Editing a minibinder against antibiotic biosynthesis monooxygenase

The target was antibiotic biosynthesis monooxygenase from the Terrabacteria group: MSEITVVATIHPKPGHADALIREMQANAANVHNEPGCLHYTYHRGIDDPDAIVVIERWASEAALQDHAAAPHMAAFSARAQEHRDAPADVVRYEMVPIDGDPAKSHF

The starting minibinder had 77 residues: MLSPEERERRRRIKRAALWVVQIIRASQMPGVPAALIGQGVGDLLETRDGFSDESLEAVVRETERILRRNPNAPPFT

Modelled complex:
Amino acid sequence: MSEITVVATIHPKPGHADALIREMQANAANVHNEPGCLHYTYHRGIDDPDAIVVIERWASEAALQDHAAAPHMAAFSARAQEHRDAPADVVRYEMVPIDGDPAKSHF
Amino acid sequence: MLSPEERERRRRIKRAALWVVQIIRASQMPGVPAALIGQGVGDLLETRDGFSDESLEAVVRETERILRRNPNAPPFT
């Protein structure tokens, strides 16, 4: 079982970042309830409030595929459509093991 | 520093490439709603004006770059 880290870059329309974040926040509990969701957090740029990323961990490639196909994600996408300039740019990673403090080597 | 026109040109290229990537990925996954494919096609049709042949080539190159970096990523969430 290979865990997958995802960094998703979000692209709000100019002036729509707050509204898009509110829709994302409204959907967060649905995502956290997915059995394969290990981590799912939103991040806004300190110097650019339109720079938004989602940092995610999924239990497996199948969990990530189930997430992409989930009905709550389709419902979110429909509500988010008017606030987005482009679909998310999704990049997948595997975590590189570190021989160090366990509390600082994993999220 | 890029001019406002060049920044906007680069933004439009990236936006179009992300929609092309979404269409490709969604078409390859069972269970993904057809509405996601249609949304991408609709957005591409709306942006067709303002693309030169050189900009369309840039969209293709950017699409290929994104896919190469993440060949098995699902459509966006």

All structures and binding outcomes described here were computed, and none was measured.

The first candidate was R15Y, in the binder's first helix. On this prediction, it would make binding much stronger. The starting design could not be placed reliably on the target, whereas the edited binder settled with Tyr15 against target His11, Asp85 and Ala86. A flat aromatic ring may suit this loop surface better than a flexible, charged arginine. The candidate became the template, meaning the best design so far and the one on which further edits were made.

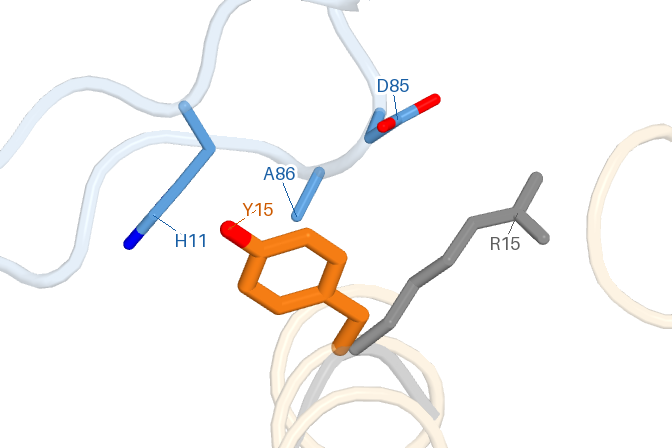
R15Y beside target His11, Asp85 and Ala86, with the old side chain in gray, the new one in orange and target residues in blue. Dashes in these pictures mark polar contacts in a single prediction; the text follows the consensus of the predictions, so the two can differ.

P33A, in a binder loop, came out as probably looser than the template in the model. Binder Pro33 had rested on Ala74 in a target helix, and alanine kept no lasting contact. Proline offers a nonpolar ring and also restricts the backbone, so losing either property could have mattered. The binder's Trp19 also came away from target Gln81. The edit was dropped.

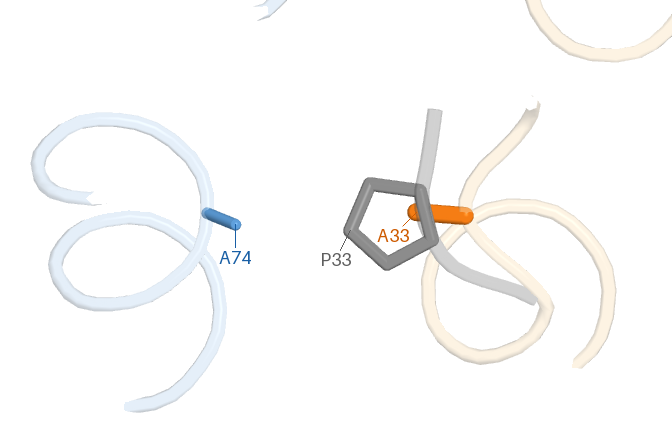
P33A shown with target Ala74.

The Q22Y+N72G candidate, modelled in complex with the target, was seemingly a stronger binder. In the first helix, binder Tyr22 lay against target Pro87, as the glutamine had. Binder Asn72, in a loop near the C terminus, had only grazed target Glu61 and Arg92, while Gly72 made a backbone hydrogen bond to target Gln65. Elsewhere, binder Leu36, Asp43 and Phe76 picked up target Ala74, Gln81 and Ala68 respectively, though binder Gln39 lost its hydrogen bonds to target Ser77 and Arg84. Aromatic rings stack well on proline, and glycine allows unusual turns, so either edit might have helped. Both went into the template.

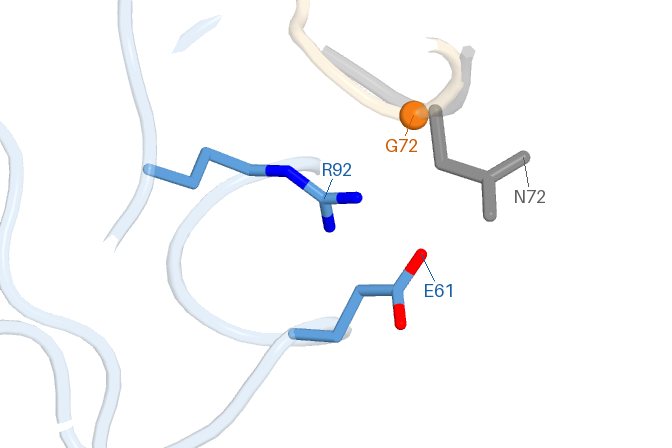
N72G shown with target Glu61 and Arg92.

I'd call K14S+Q39Y a predicted loser for binding the target, by a wide margin. Lys14 in the binder's first helix had formed a salt bridge with target Asp89, which short, neutral serine could not replace. The bridge from binder Arg11 to target Asp85 vanished too. In the second helix, binder Tyr39 kept the glutamine's packing against target Gln81, added a backbone hydrogen bond to it and reached target Ala78. Lost charge pairing is a plausible cause, but the edits were not tested apart. Neither was kept.

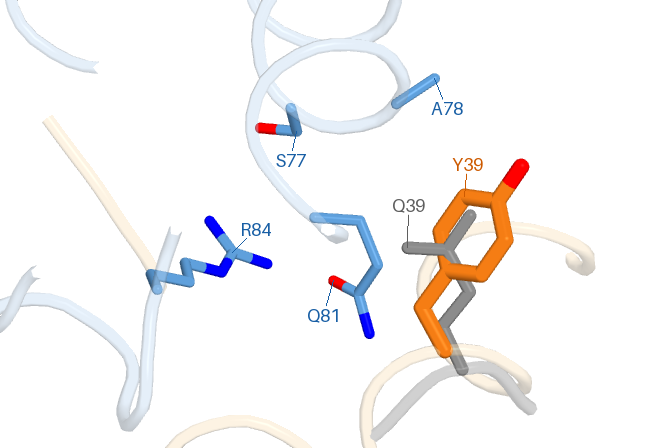
Q39Y among target Ser77, Ala78, Gln81 and Arg84.

The computed affinity with N70L trailed that of the template. The binder's loop residue Asn70 had hydrogen bonded to target Arg92 and the backbone of target Val90. Leucine lay against the same strand residues, but its side chain cannot form hydrogen bonds. Although binder Arg69 gained a salt bridge to target Asp89, binder Met29, Pro33 and Pro74 lost contacts on the target's helices. I suspect a polar side chain suited this exposed strand backbone better. Asn70 stayed.

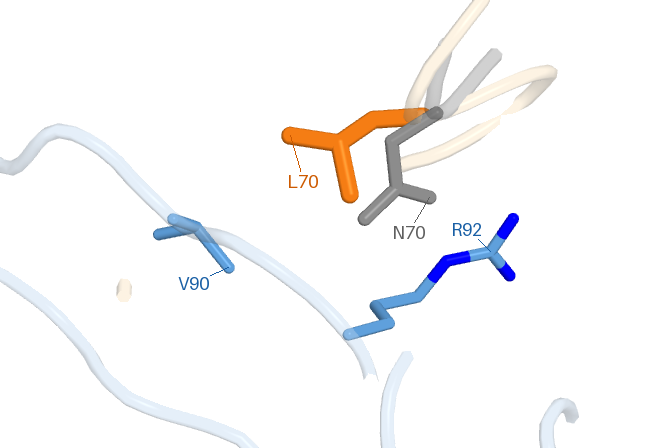
N70L with target Val90 and Arg92, the old binder superimposed on the new pose.

Next came L18I+A73Y, which on this prediction would make binding much weaker. Leu18 in the binder's first helix had sat against target Pro87 and Asp89, and its loop residue Ala73 against target Val90. With both changed, no reliable binding arrangement emerged, leaving no new contacts to examine. Isoleucine branches close to the backbone and tyrosine is far bulkier than alanine, so either could have spoiled the fit. The pair was discarded.

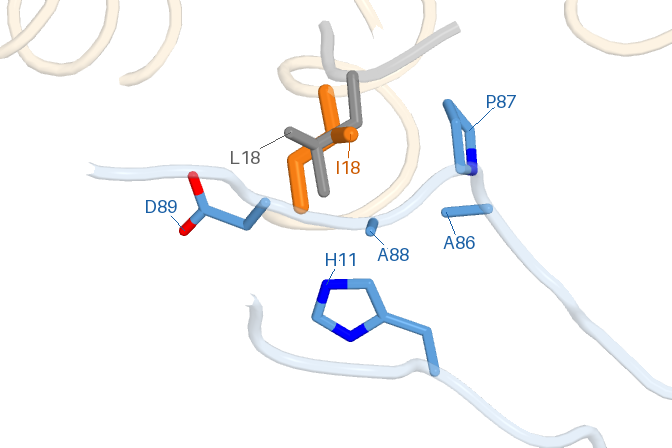
L18I shown with target His11, Ala86, Pro87, Ala88 and Asp89.

The model flagged T77R, at the binder's C terminus, as probably looser than the template. Thr77 had hydrogen bonded to target Glu56 and, through its backbone, to target Tyr40 and His67. Arginine sat elsewhere, engaging target Gln81 and making a backbone hydrogen bond to target Arg84, which brought like charges close together. Leaving a polar site for a partly repulsive one probably outweighed the extra packing gained by binder Pro74 and Phe76. The template kept Thr77.

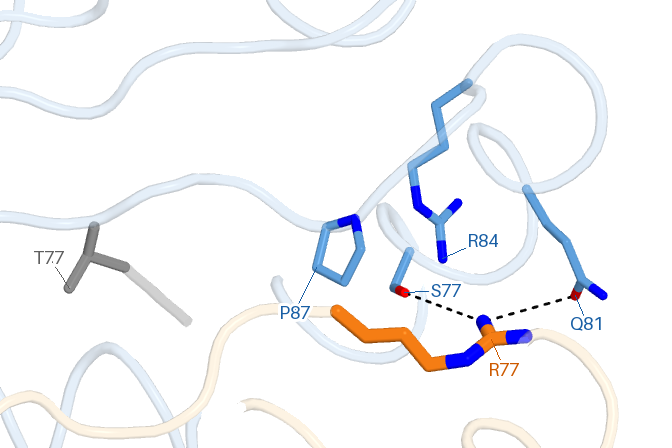
T77R with target Ser77, Gln81, Arg84 and Pro87, the old binder overlaid on the new pose.

Modelled with the target, K14R+M29Y appeared to be a stronger binder. Binder Arg14 preserved the lysine's salt bridge to target Asp89. In the loop after the first helix, binder Met29 had touched target Ala68 and Ala69, whereas Tyr29 covered target Gln65 and Ala68. Binder Pro30 also met target Gln65, and hydrogen bonds formed from binder Gln39 to target Ser77 and from the binder's Gly72 backbone to target Arg92. Binder Pro33 and Pro74 gave up some packing. The ring may have seated the loop better on the target helix, though its effect cannot be separated from the arginine's. Both edits were carried forward.

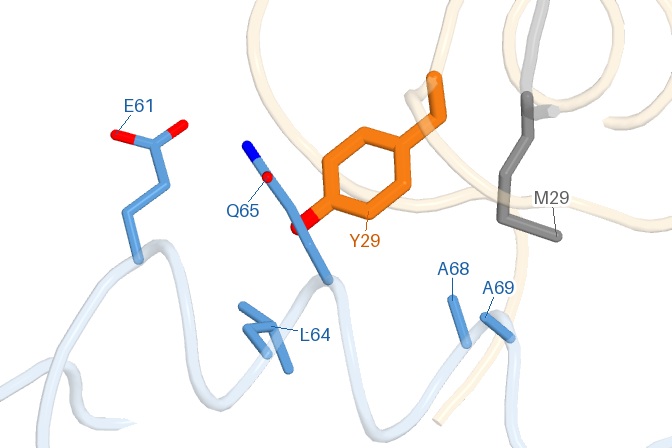
M29Y alongside target Glu61, Leu64, Gln65, Ala68 and Ala69.

I'd count F76W, in the binder's tail, as a loser for predicted binding. Phe76 had nestled against target Ala68 and Met73. Tryptophan kept those contacts, reached target Ala74 and Ser77, and hydrogen bonded to the backbone of target Ala68. However, binder Pro30 left target Gln65, and binder Gly72 lost its bond to target Arg92. Accommodating the larger ring may have disturbed the fit elsewhere. The edit was not adopted.

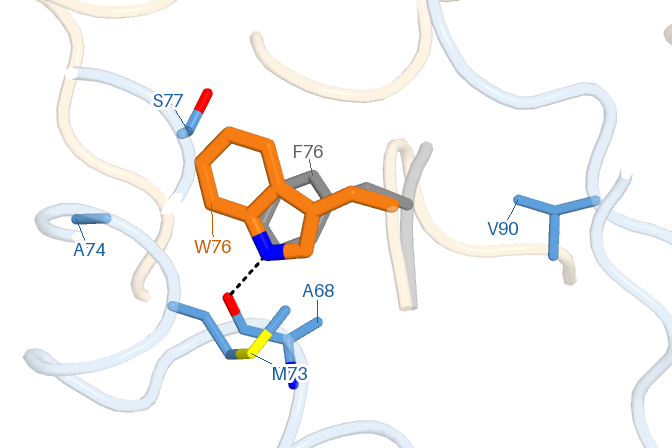
F76W among target Ala68, Met73, Ala74, Ser77 and Val90.

The predicted affinity with W19E+G72D roughly equalled that of the template. Trp19 in the binder's first helix had covered target Ala86 and Pro87 and hydrogen bonded to the backbone of target Asp85, while glutamate kept only the proline contact. Binder Asp72 merely brushed target Arg92, without the glycine's backbone bond. New contacts from binder Asn70 to the target's Val90 backbone and from binder Thr77 to target Val6 may have compensated, or the lost ones may have mattered little. The template was unchanged.

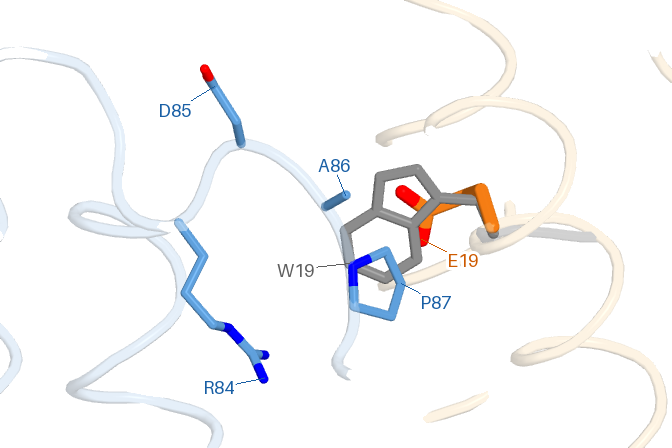
W19E beside target Arg84, Asp85, Ala86 and Pro87.

P74L was computed to be probably much looser than the template. Pro74 in the binder's tail had lain against target Leu64, Val90 and Arg92. Leucine touched target Leu64 and Ala68, giving up the strand. Hydrogen bonds from binder Gly72 to target Arg92 and from binder Thr77 to target Glu56 also disappeared. Losses on both sides of the edit suggest that proline's rigidity had helped shape the tail. Pro74 was retained.

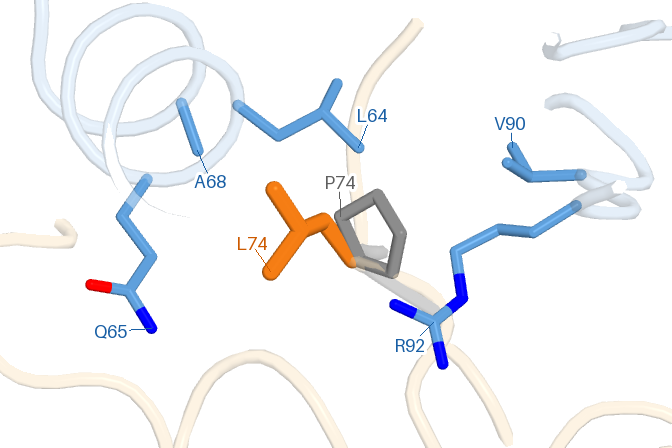
P74L with target Leu64, Gln65, Ala68, Val90 and Arg92.

In the modelled complex, Y15K+G72D seemed a far weaker binder. Binder Lys15 still lay against target Asp85 and Ala86, and added a salt bridge and a hydrogen bond to that aspartate, but lost the tyrosine's contact with target His11. Binder Asp72 exchanged the glycine's backbone bond to target Arg92 for a salt bridge. Since G72D had been tolerated alongside W19E, I suspect the missing ring, although this pair did not isolate it. Neither edit went forward.

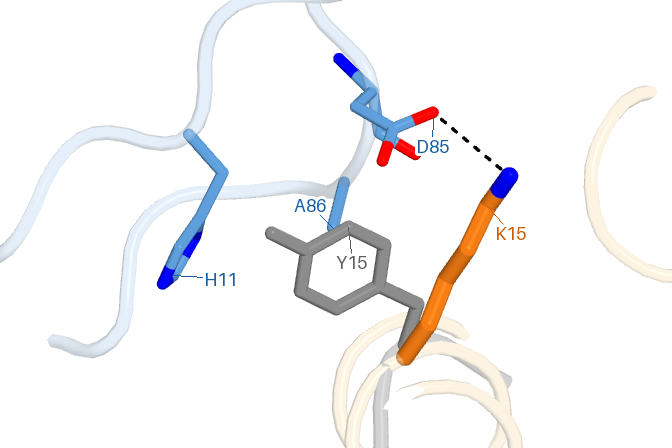
Y15K beside target His11, Asp85 and Ala86.

I'd call F76Y a heavy loser for binding the target, going by the prediction. The ring left target Ala68 and Met73 for a site lined by target Ala8, Glu56, His67, Ala88 and Val90, hydrogen bonding to the glutamate and histidine. Binder Thr77 meanwhile lost its bonds to target Tyr40 and Glu56 and moved toward target Ser77 and Arg84. The added hydroxyl apparently competed for the threonine's polar site and rearranged the tail. The edit was set aside.

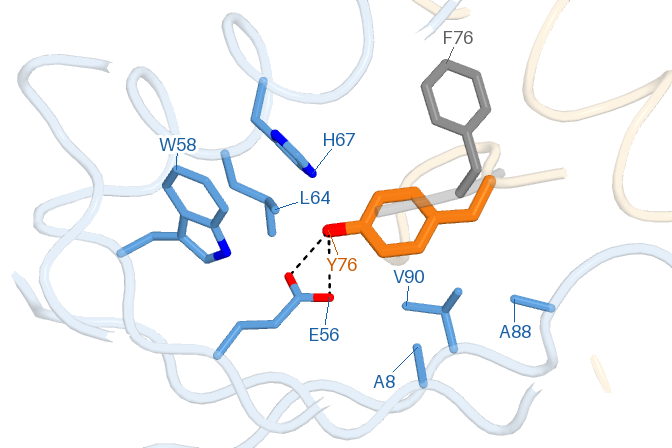
F76Y among target Ala8, Glu56, Trp58, Leu64, His67, Ala88 and Val90.

By the calculation, F76M would make binding weaker. Methionine kept the phenylalanine's contact with target Ala68 but lost target Met73, instead touching target His67 and Val90 and pairing backbone to backbone with target Ala88. Binder Gly72 and Pro74 both lost their contacts with target Arg92. A flexible hydrophobic chain perhaps positioned the tail less well than the ring had. Phe76 remained in the template.

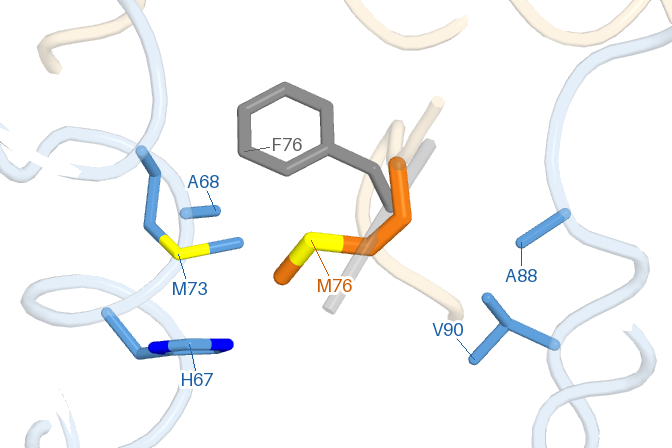
F76M shown with target His67, Ala68, Met73, Ala88 and Val90.

W19I was probably indistinguishable from the template in predicted binding. Isoleucine still met target Pro87, but lacked the tryptophan's packing against target Ala86 and its hydrogen bond to the target's Asp85 backbone. Together with the earlier candidate carrying glutamate here, this suggests that the tryptophan's extra contacts contributed little overall. The template stayed as it was.

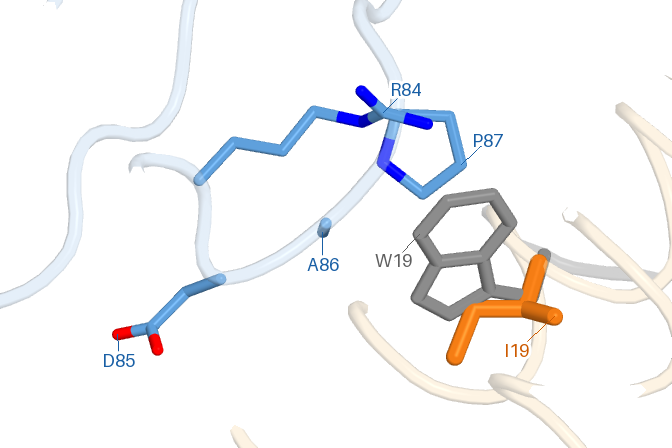
W19I next to target Arg84, Asp85, Ala86 and Pro87.

The R25N candidate, once modelled on the target, looked like a weaker binder. Arg25 had reached from the binder's first helix to hydrogen bond with the backbone of target Val90. Asparagine made no persistent contact, presumably because it was too short. Binder Thr77 also lost its bonds to target Tyr40 and Glu56, so the effect may have spread to the tail. Arg25 was kept.

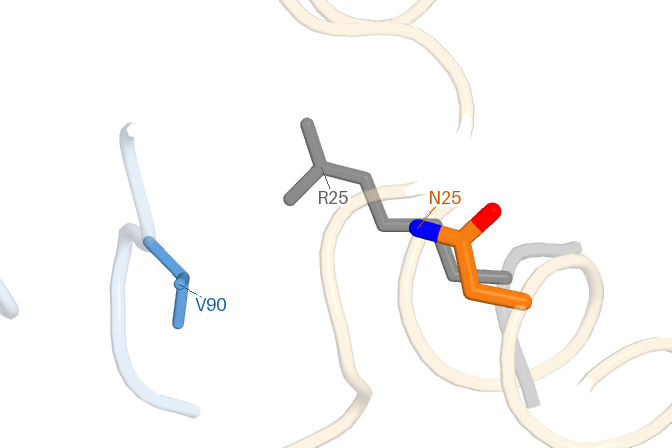
R25N shown with target Val90.

The affinity expected from I66N fell far below that of the template. Ile66, in the binder's third helix, had only skimmed target Asp89, yet with asparagine the binder could no longer be placed with confidence. That marginal contact does not explain the result. One possibility is that isoleucine supported the binder's own hydrophobic core, a job poorly suited to a polar residue. The edit was dropped.

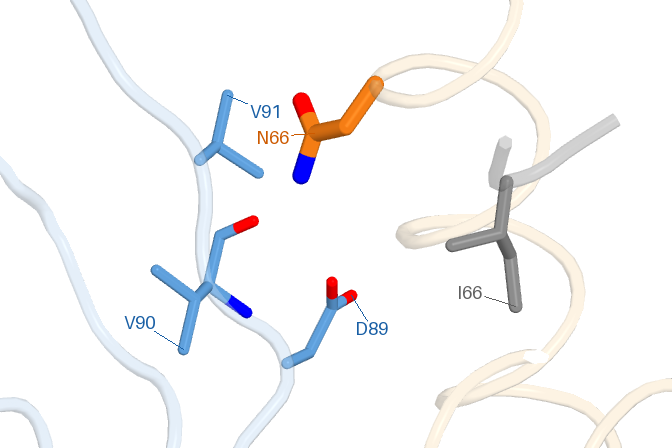
I66N with target Asp89, Val90 and Val91, the candidate superimposed on the earlier design's pose.

On this prediction, A73S would make binding stronger. In the template's tail, Ala73 had rested against target Arg92. Serine instead lay against target Val90 and hydrogen bonded to its backbone, with no contact changes noted elsewhere. Its hydroxyl probably supplied a partner for the strand backbone while adding very little bulk. This candidate became the template.

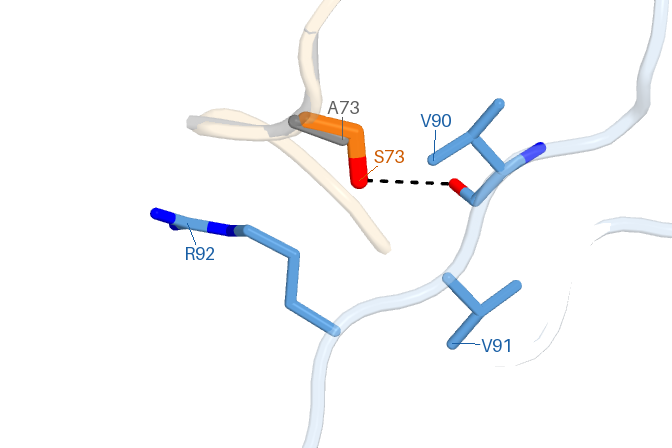
A73S beside target Val90, Val91 and Arg92.

F76A was flagged by the model as probably far looser than the template. Alanine lost the phenylalanine's packing against target Ala68 and Met73 and made only glancing contact with target Pro87, Ala88 and Val90. Hydrogen bonds from binder Tyr29 to target Glu61 and from binder Gly72 to target Arg92 went as well. A methyl group was likely too small to anchor the tail in the same place. The edit was not kept.

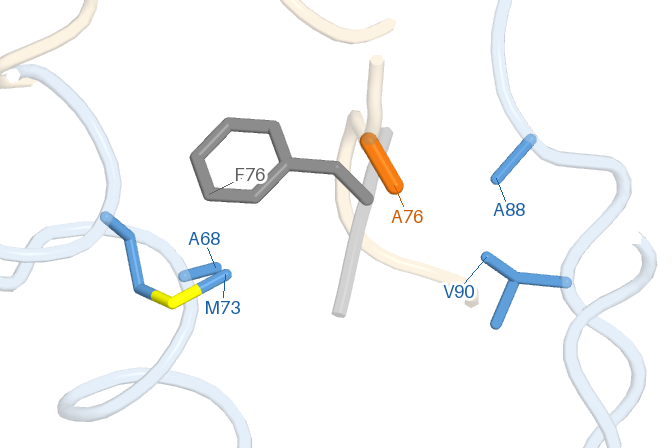
F76A with target Ala68, Met73, Ala88 and Val90.

The best design overall carried K14R+Y15 in place of the original Lys14 and Arg15, along with Tyr22, Tyr29, Gly72 and Ser73, making the full set of edits K14R+R15Y+Q22Y+M29Y+N72G+A73S. It had a confidently modelled interface and was predicted to bind far better than the start.

Its sequence was: MLSPEERERRRRIRYAALWVVYIIRASQYPGVPAALIGQGVGDLLETRDGFSDESLEAVVRETERILRRNPGSPPFT

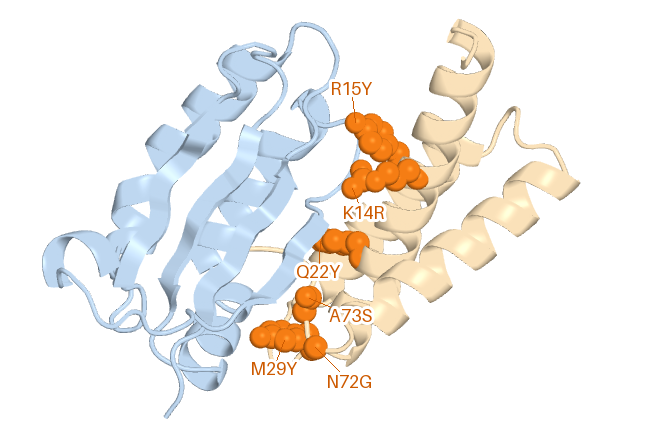
The whole final complex, with the target in pale blue, the binder in pale orange and side chains that differ from the start as orange spheres.

Taken together, the predictions favored a binder whose first helix followed the target from Asp85 to Val90. The clearest preference there was for tyrosine at binder position 15, against target His11, Asp85 and Ala86. Around it, the best design had positive side chains at 11 and 14 for target Asp85 and Asp89, and leucine at 18 and tyrosine at 22 against target Pro87. Long arginine was favored over asparagine at binder position 25, while position 19 tolerated change. On the target's helices, binder Tyr29 and Pro30 covered the area around target Gln65, binder Leu36 met target Ala74, and the binder's polar Gln39 and Asp43 hydrogen bonded to target Gln81.

The predictions also favored a precisely shaped binder tail: asparagine at 70, glycine at 72, a small hydrogen bonding serine at 73, rigid proline at 74, phenylalanine at 76 for target Ala68 and Met73, and threonine at 77 for target Tyr40, Glu56 and His67. They argued against making binder position 76 larger, smaller, more flexible or more polar, against leucine at 70 or 74, against arginine at 77, and against swapping the hydrophobic Ile66 for asparagine. Several of those edits made new contacts and still lowered predicted binding, so the models favored keeping the tail's existing fit over adding contacts at its expense.